The target was a heavy-metal-associated domain-containing protein from a Chloroflexota bacterium.

Target sequence: MAATSTLTRTAPDISCEHCANAITGALTAIDGVAAVSVDVDEKRVDVEYDAAATTDEQIDAVLEEEGYPPLR

Starting minibinder sequence: SEARDRRQRRELLEDITAQINYTKRLLARVEDERLKAQLRDLIRRFKALRGADVETFAELDRRFQAIRKDARRVFRAARIALQ

Modelled complex:
Amino acid sequence: MAATSTLTRTAPDISCEHCANAITGALTAIDGVAAVSVDVDEKRVDVEYDAAATTDEQIDAVLEEEGYPPLR
Amino acid sequence: SEARDRRQRRELLEDITAQINYTKRLLARVEDERLKAQLRDLIRRFKALRGADVETFAELDRRFQAIRKDARRVFRAARIALQ
Repeated sequence: MAATSTLTRTAPDISCEHCANAITGALTAIDGVAAVSVDVDEKRVDVEYDAAATTDEQIDAVLEEEGYPPLR
Repeated sequence: SEARDRRQRRELLEDITAQINYTKRLLARVEDERLKAQLRDLIRRFKALRGADVETFAELDRRFQAIRKDARRVFRAARIALQ
């Protein structure tokens, strides 16, 4: 995997580690997502993904569906 | 530890409050009456859990994640409706 895209989002409703685990599970299930990191204190989600397999929009939609809408 | 569990519980209760607020924002925007009813039901369930005398963090979390599983489907429908 010579090149991957990265996405950083703030989701201000993240408050606990168990909820971060749910977000990680949902995002990791997206085809093309290679890595997910959630920082609960900073309310930040970082995603490495293959832009040929998925998009920023699909990742944002999953965050919204999980109840953690990203800012913007 | 017991101190860690109390902190995790506090943080989870804050997350439940945030889910209520997000659900209310969707409720204010959707026009479909069936979706409104589903969003109101979610608010009621989240509020009931937040106010419940649940003895352990693990049980509180389990119940919260169960509501969130149902909420995922409703939030998706609301997102599509608001496009």

All structures, and all verdicts on whether a mutation helped, harmed or preserved binding, were computed rather than measured.

## Mutant 1: V74A

With V74A, the binder was predicted to hold the target about as tightly as its parent, the best design so far. Neither valine nor alanine at this helix 3 position made steady contact with the target, which probably explains the tolerance. The starting design remained the parent.

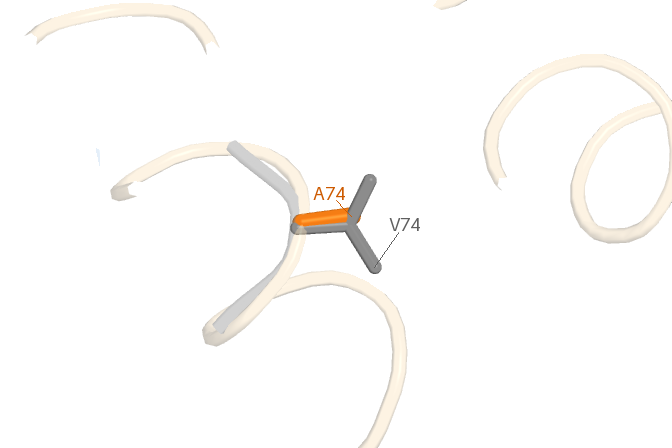
Close-up of V74A, with the old side chain gray and the new one orange; target residues, blue in these views, are too distant to appear here. Throughout, dashed lines are the polar contacts of just the one model drawn; the text counts only contacts that most of the models share.

## Mutant 2: R79E

R79E was expected to weaken binding greatly. In helix 3 of the parent, Arg79 lay against target Ala61 and Glu64 and formed a salt bridge with Glu65. The mutant could not be placed reliably on the target, plausibly because a negative charge now faced those glutamates.

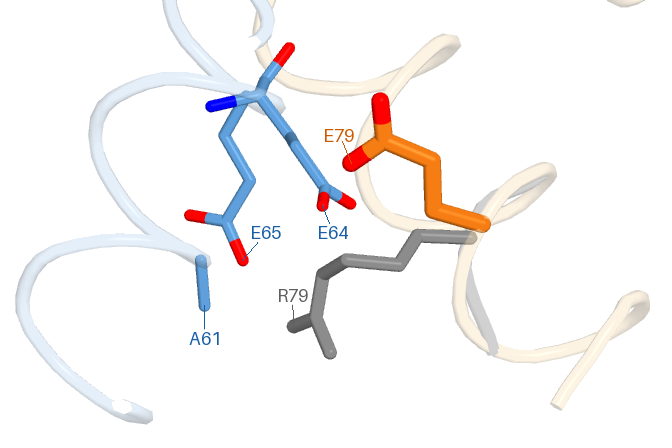
R79E, overlaid on the parent's pose, with target Ala61, Glu64 and Glu65.

## Mutant 3: Y22R

The predicted outcome of Y22R was a large loss of binding. Tyr22, in binder helix 1, had hydrogen-bonded to the backbone of target Glu64 and rested on Gly67 and Pro69. Arginine gave no trustworthy complex, suggesting that a flexible, charged chain was a poor substitute for the flat ring.

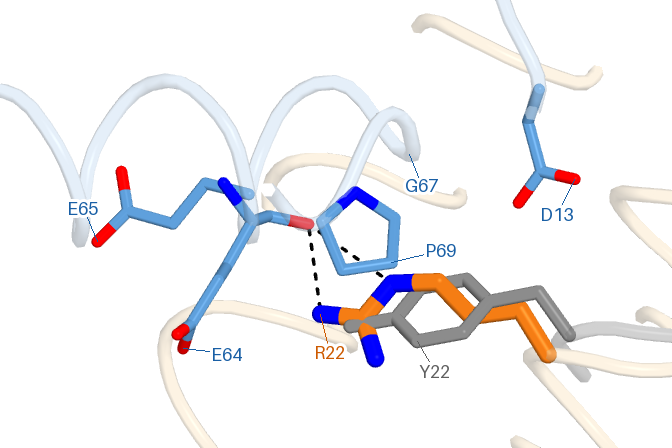
Y22R with target Asp13, Glu64, Glu65, Gly67 and Pro69.

## Mutant 4: Y22Q

Bearing Y22Q, the binder was modelled as binding less strongly. Glutamine kept tyrosine's contacts, but binder Gln19 shifted from target Gly67 to the Glu66 backbone, and binder Asp15 left target Ser15. Both replacements at position 22 suggested that an aromatic ring covered the Gly67 and Pro69 surface best.

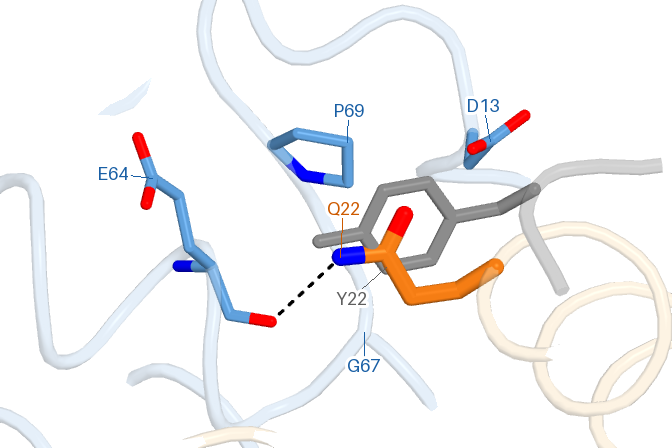
Y22Q with target Asp13, Glu64, Gly67 and Pro69.

## Mutant 5: E11I

With E11I, predicted binding was much weaker. Isoleucine touched target Cys16 from helix 1, as glutamate had. However, binder Asp15, one turn away, lost its contacts with target Ser15 and Cys19 and its hydrogen bond to Tyr68. The branched, nonpolar side chain may have disturbed this polar neighbour.

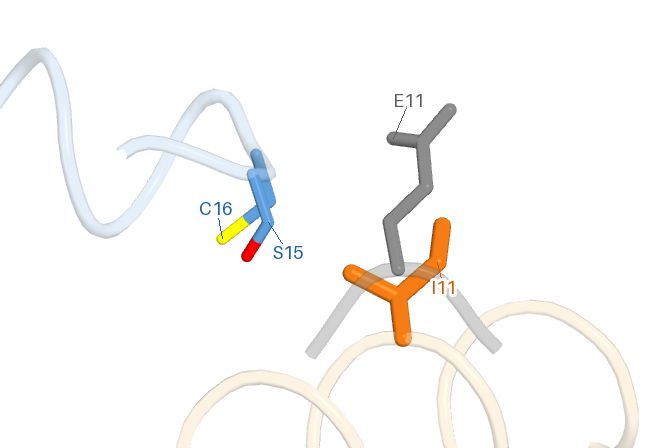
E11I with target Ser15 and Cys16.

## Mutant 6: E11D and K69A

Together, E11D and K69A were expected to strengthen binding. Binder Asp11 still met target Cys16, and binder Asp15 now joined it there, while position 69 in helix 3 had no lasting target contact before or after. The shorter acid may have let helix 1 settle closer, but neither mutation was tested alone. This mutant became the parent.

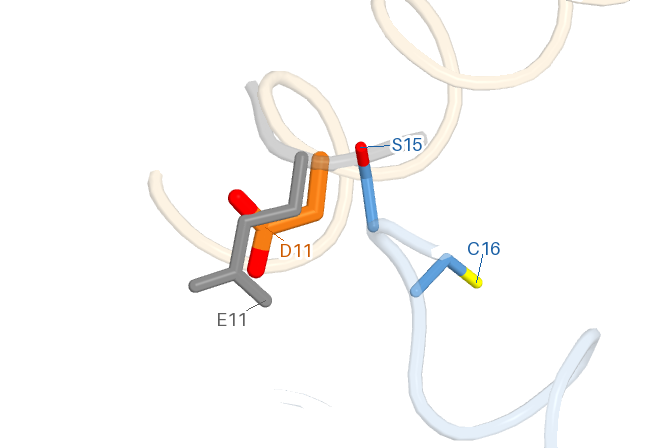
E11D with target Ser15 and Cys16.

## Mutant 7: E14N and A18R

The computed outcome of E14N with A18R was a steep drop in binding. In helix 1, Asn14 gave up the contact that Glu14 had made with target Ser15. Arg18 kept alanine's contact with target Asp13 and hydrogen-bonded to the Pro12 backbone, but came near the target's positive Lys43. Binder Asp15 also lost hydrogen bonds to the backbone of target Ser15 and Cys16. Repulsion, lost contacts or both could have been responsible.

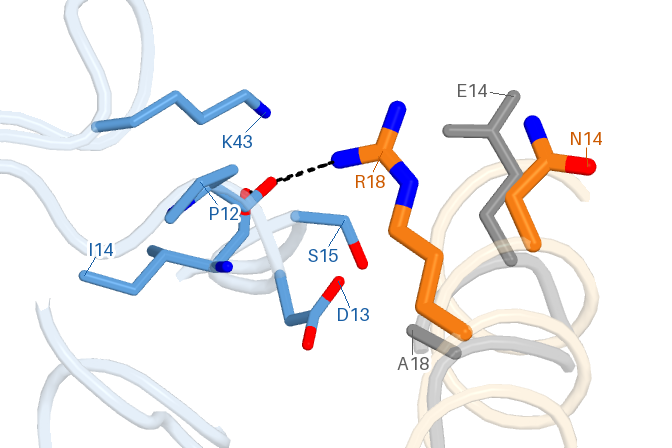
E14N and A18R with target Pro12, Asp13, Ile14, Ser15 and Lys43.

## Mutant 8: R68L and R72H

Carrying R68L and R72H, the binder was predicted to bind far less strongly. Both helix 3 arginines had formed salt bridges with target Glu66, and Arg68 had also hydrogen-bonded to its backbone. No dependable complex emerged, probably because leucine and a mostly neutral histidine could not replace that charge pairing.

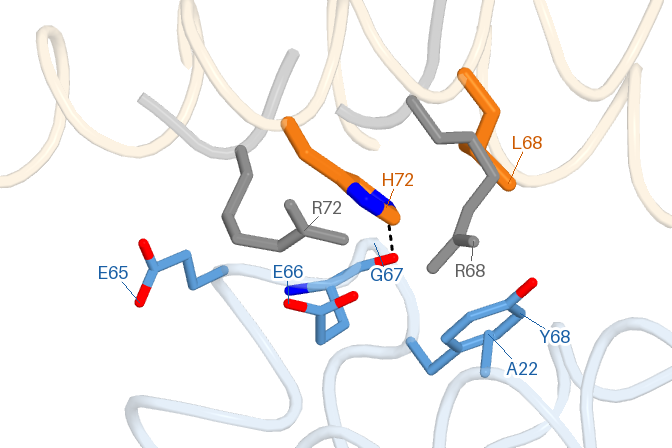
R68L and R72H with target Ala22, Glu65, Glu66, Gly67 and Tyr68.

## Mutant 9: V54I and D61E

With V54I and D61E, the modelled binder held the target less tightly. Loop position 54 made no steady target contact in either form. In helix 3, Glu61 still touched target His18 but lacked the hydrogen bond made by Asp61, and binder Asp15 lost its bonds to the target backbone. The longer acid may have fitted His18 poorly, although V54I could not be excluded as a cause.

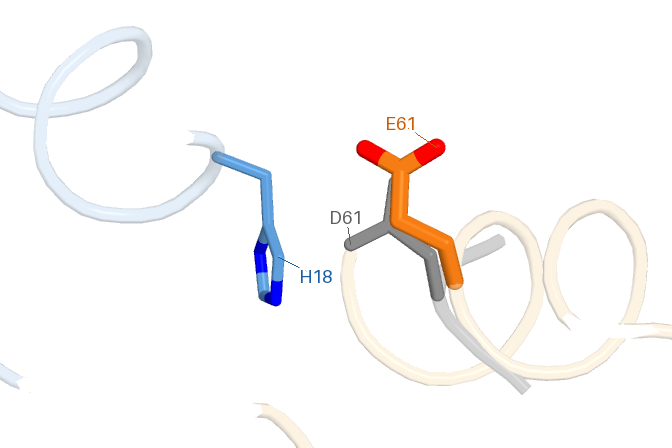
D61E with target His18.

## Mutant 10: R72L

R72L was expected to weaken binding severely. Binder Arg72 had lain along target Glu65 and Glu66, pairing with the charge of the latter, and with leucine the binder's placement became uncertain. Here Arg72 was changed alone, which supported an important role for its salt bridge.

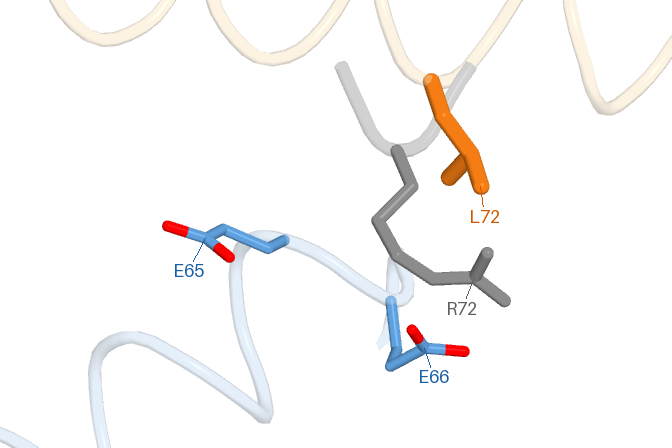
R72L with target Glu65 and Glu66.

## Mutant 11: A18V

The predicted outcome of A18V was a gain in binding. Alanine had touched target Asp13, whereas valine reached target Tyr68, plausibly adding nonpolar packing against the ring. Binder Leu12 and Asp15 also engaged target His18, with Asp15 hydrogen-bonding to it in place of the Ser15 and Cys16 backbone. A18V was carried forward with E11D and K69A.

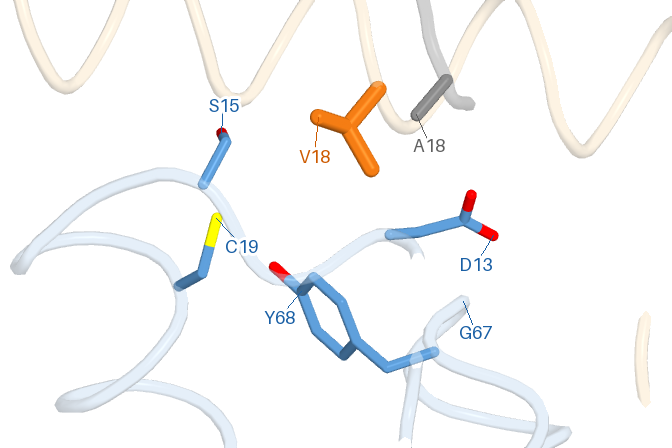
A18V with target Asp13, Ser15, Cys19, Gly67 and Tyr68.

## Mutant 12: R68E and R76L

Bearing R68E and R76L, the binder was computed to bind much more weakly. In the parent, Arg68 paired with target Glu66 and Arg76 with target Glu65. The mutant had no convincing bound arrangement. Reversing one charge and removing another probably spoiled the match to this acidic patch, though their shares could not be separated.

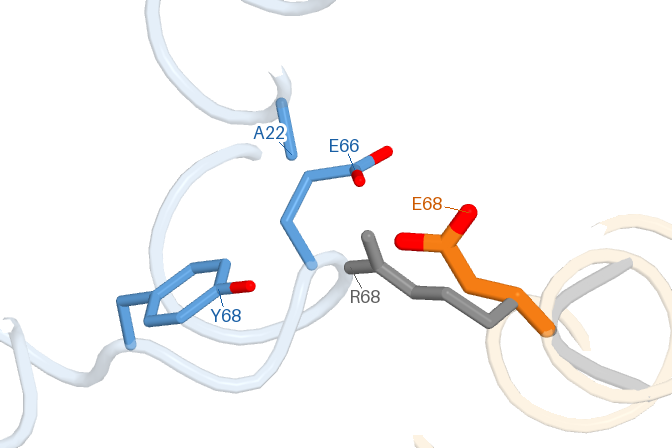
R68E, overlaid on the parent's pose, with target Ala22, Glu66 and Tyr68.

## Mutant 13: F64L and R79Y

With F64L and R79Y, predicted binding fell sharply. Binder Phe64 had leaned on target His18 from helix 3, but Leu64 found no steady partner. Tyr79 touched target Leu71 instead of arginine's partners, Ala61, Glu64 and Glu65. The whole binder sat differently, perhaps because two anchoring points had changed at once.

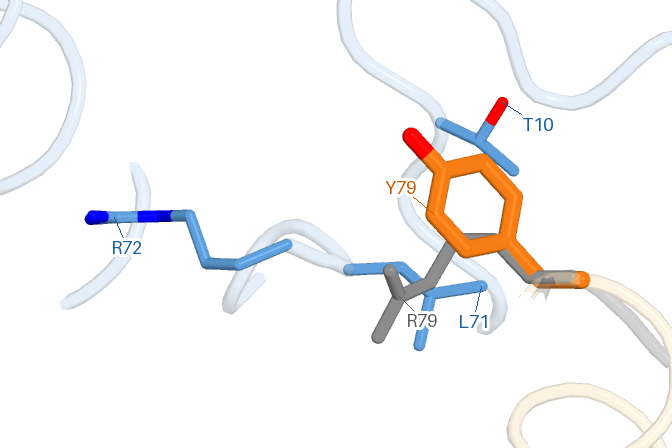
R79Y, with the two binders superimposed, beside target Thr10, Leu71 and Arg72.

## Mutant 14: L12F

L12F was expected to weaken binding greatly. Like leucine, phenylalanine touched target His18 from helix 1, but binder Asp61 lost its hydrogen bond to that histidine. The larger ring may have crowded the site.

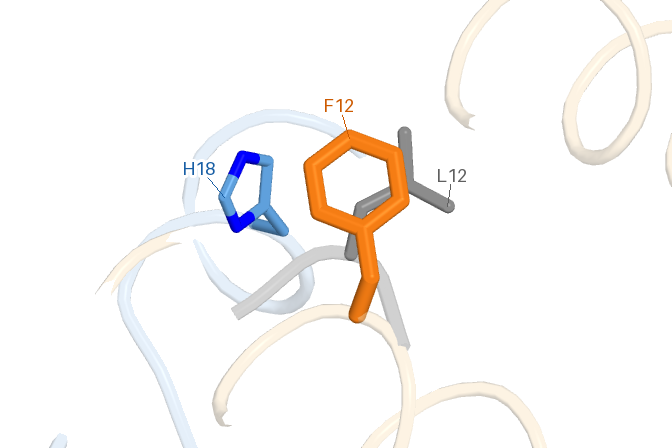
L12F with target His18.

## Mutant 15: L12A

The computed outcome of L12A was stronger binding. Alanine still reached target His18, binder Phe57 gained a contact there, and binder Arg68 gained a hydrogen bond to target Tyr68. Alanine thus outranked leucine, which outranked phenylalanine, suggesting that a small residue left room for its neighbours around His18. This mutant became the parent.

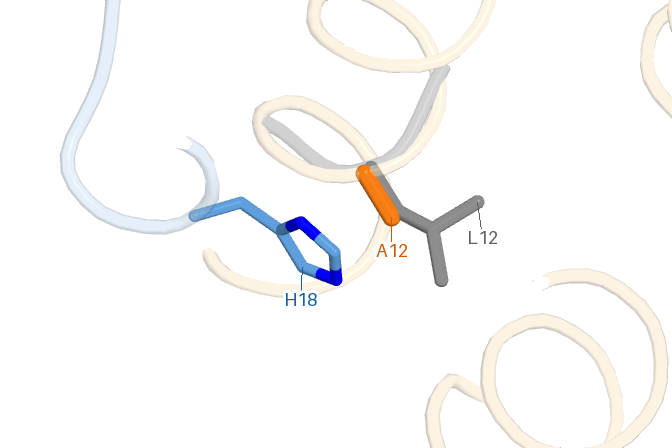
L12A with target His18.

## Mutant 16: V18R and D70E

Bearing V18R and D70E, the binder was predicted to bind far less strongly. Val18 had by now contacted both Asp13 and Tyr68 of the target; arginine kept Asp13 but exchanged Tyr68 for Ser15. Binder Glu14 came away from target Ser15, and binder Ala12 from target His18. Position 70 in helix 3 had no stable target contact either way, so arginine's bulk was the likelier, though unproven, cause. The parent was retained.

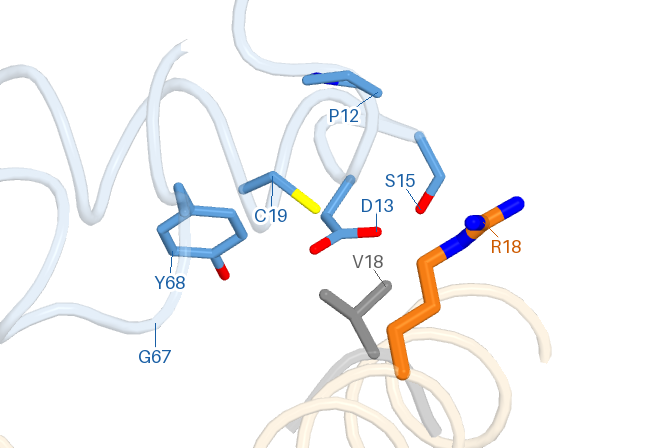
V18R with target Pro12, Asp13, Ser15, Cys19, Gly67 and Tyr68.

## What the target wanted

The best design was mutant 15, which combined E11D, L12A, A18V and K69A and was predicted to bind far better than the starting design.

Final sequence: SEARDRRQRRDALEDITVQINYTKRLLARVEDERLKAQLRDLIRRFKALRGADVETFAELDRRFQAIRADARRVFRAARIALQ

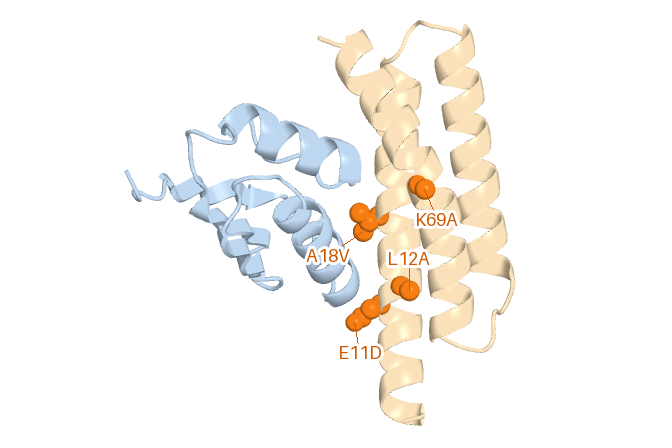
The final complex, with the target pale blue, the binder pale orange and side chains that differ from the start as orange spheres.

On binder helix 3, the predictions favoured arginines at 68, 72, 76 and 79, facing the target's acidic run from Glu64 to Glu66. Single mutations supported this at 72 and 79, while 68 and 76 were changed only in pairs. The favoured design also kept Phe57, Asp61 and Phe64 around target His18.

On helix 1, they favoured a short acid at 11 beside target Cys16, a small residue at 12 beside His18, a compact nonpolar residue at 18 against Tyr68, and tyrosine at 22 over Gly67 and Pro69. Binder Asp15 was never mutated, but its hydrogen bonds linked target His18 and Tyr68.

The predictions argued against removing or reversing the interface arginines' charges, placing isoleucine at 11, adding bulk at 12 or losing the ring at 22. Arginine at 18 also fared badly in both mutants that carried it, though never as the sole change.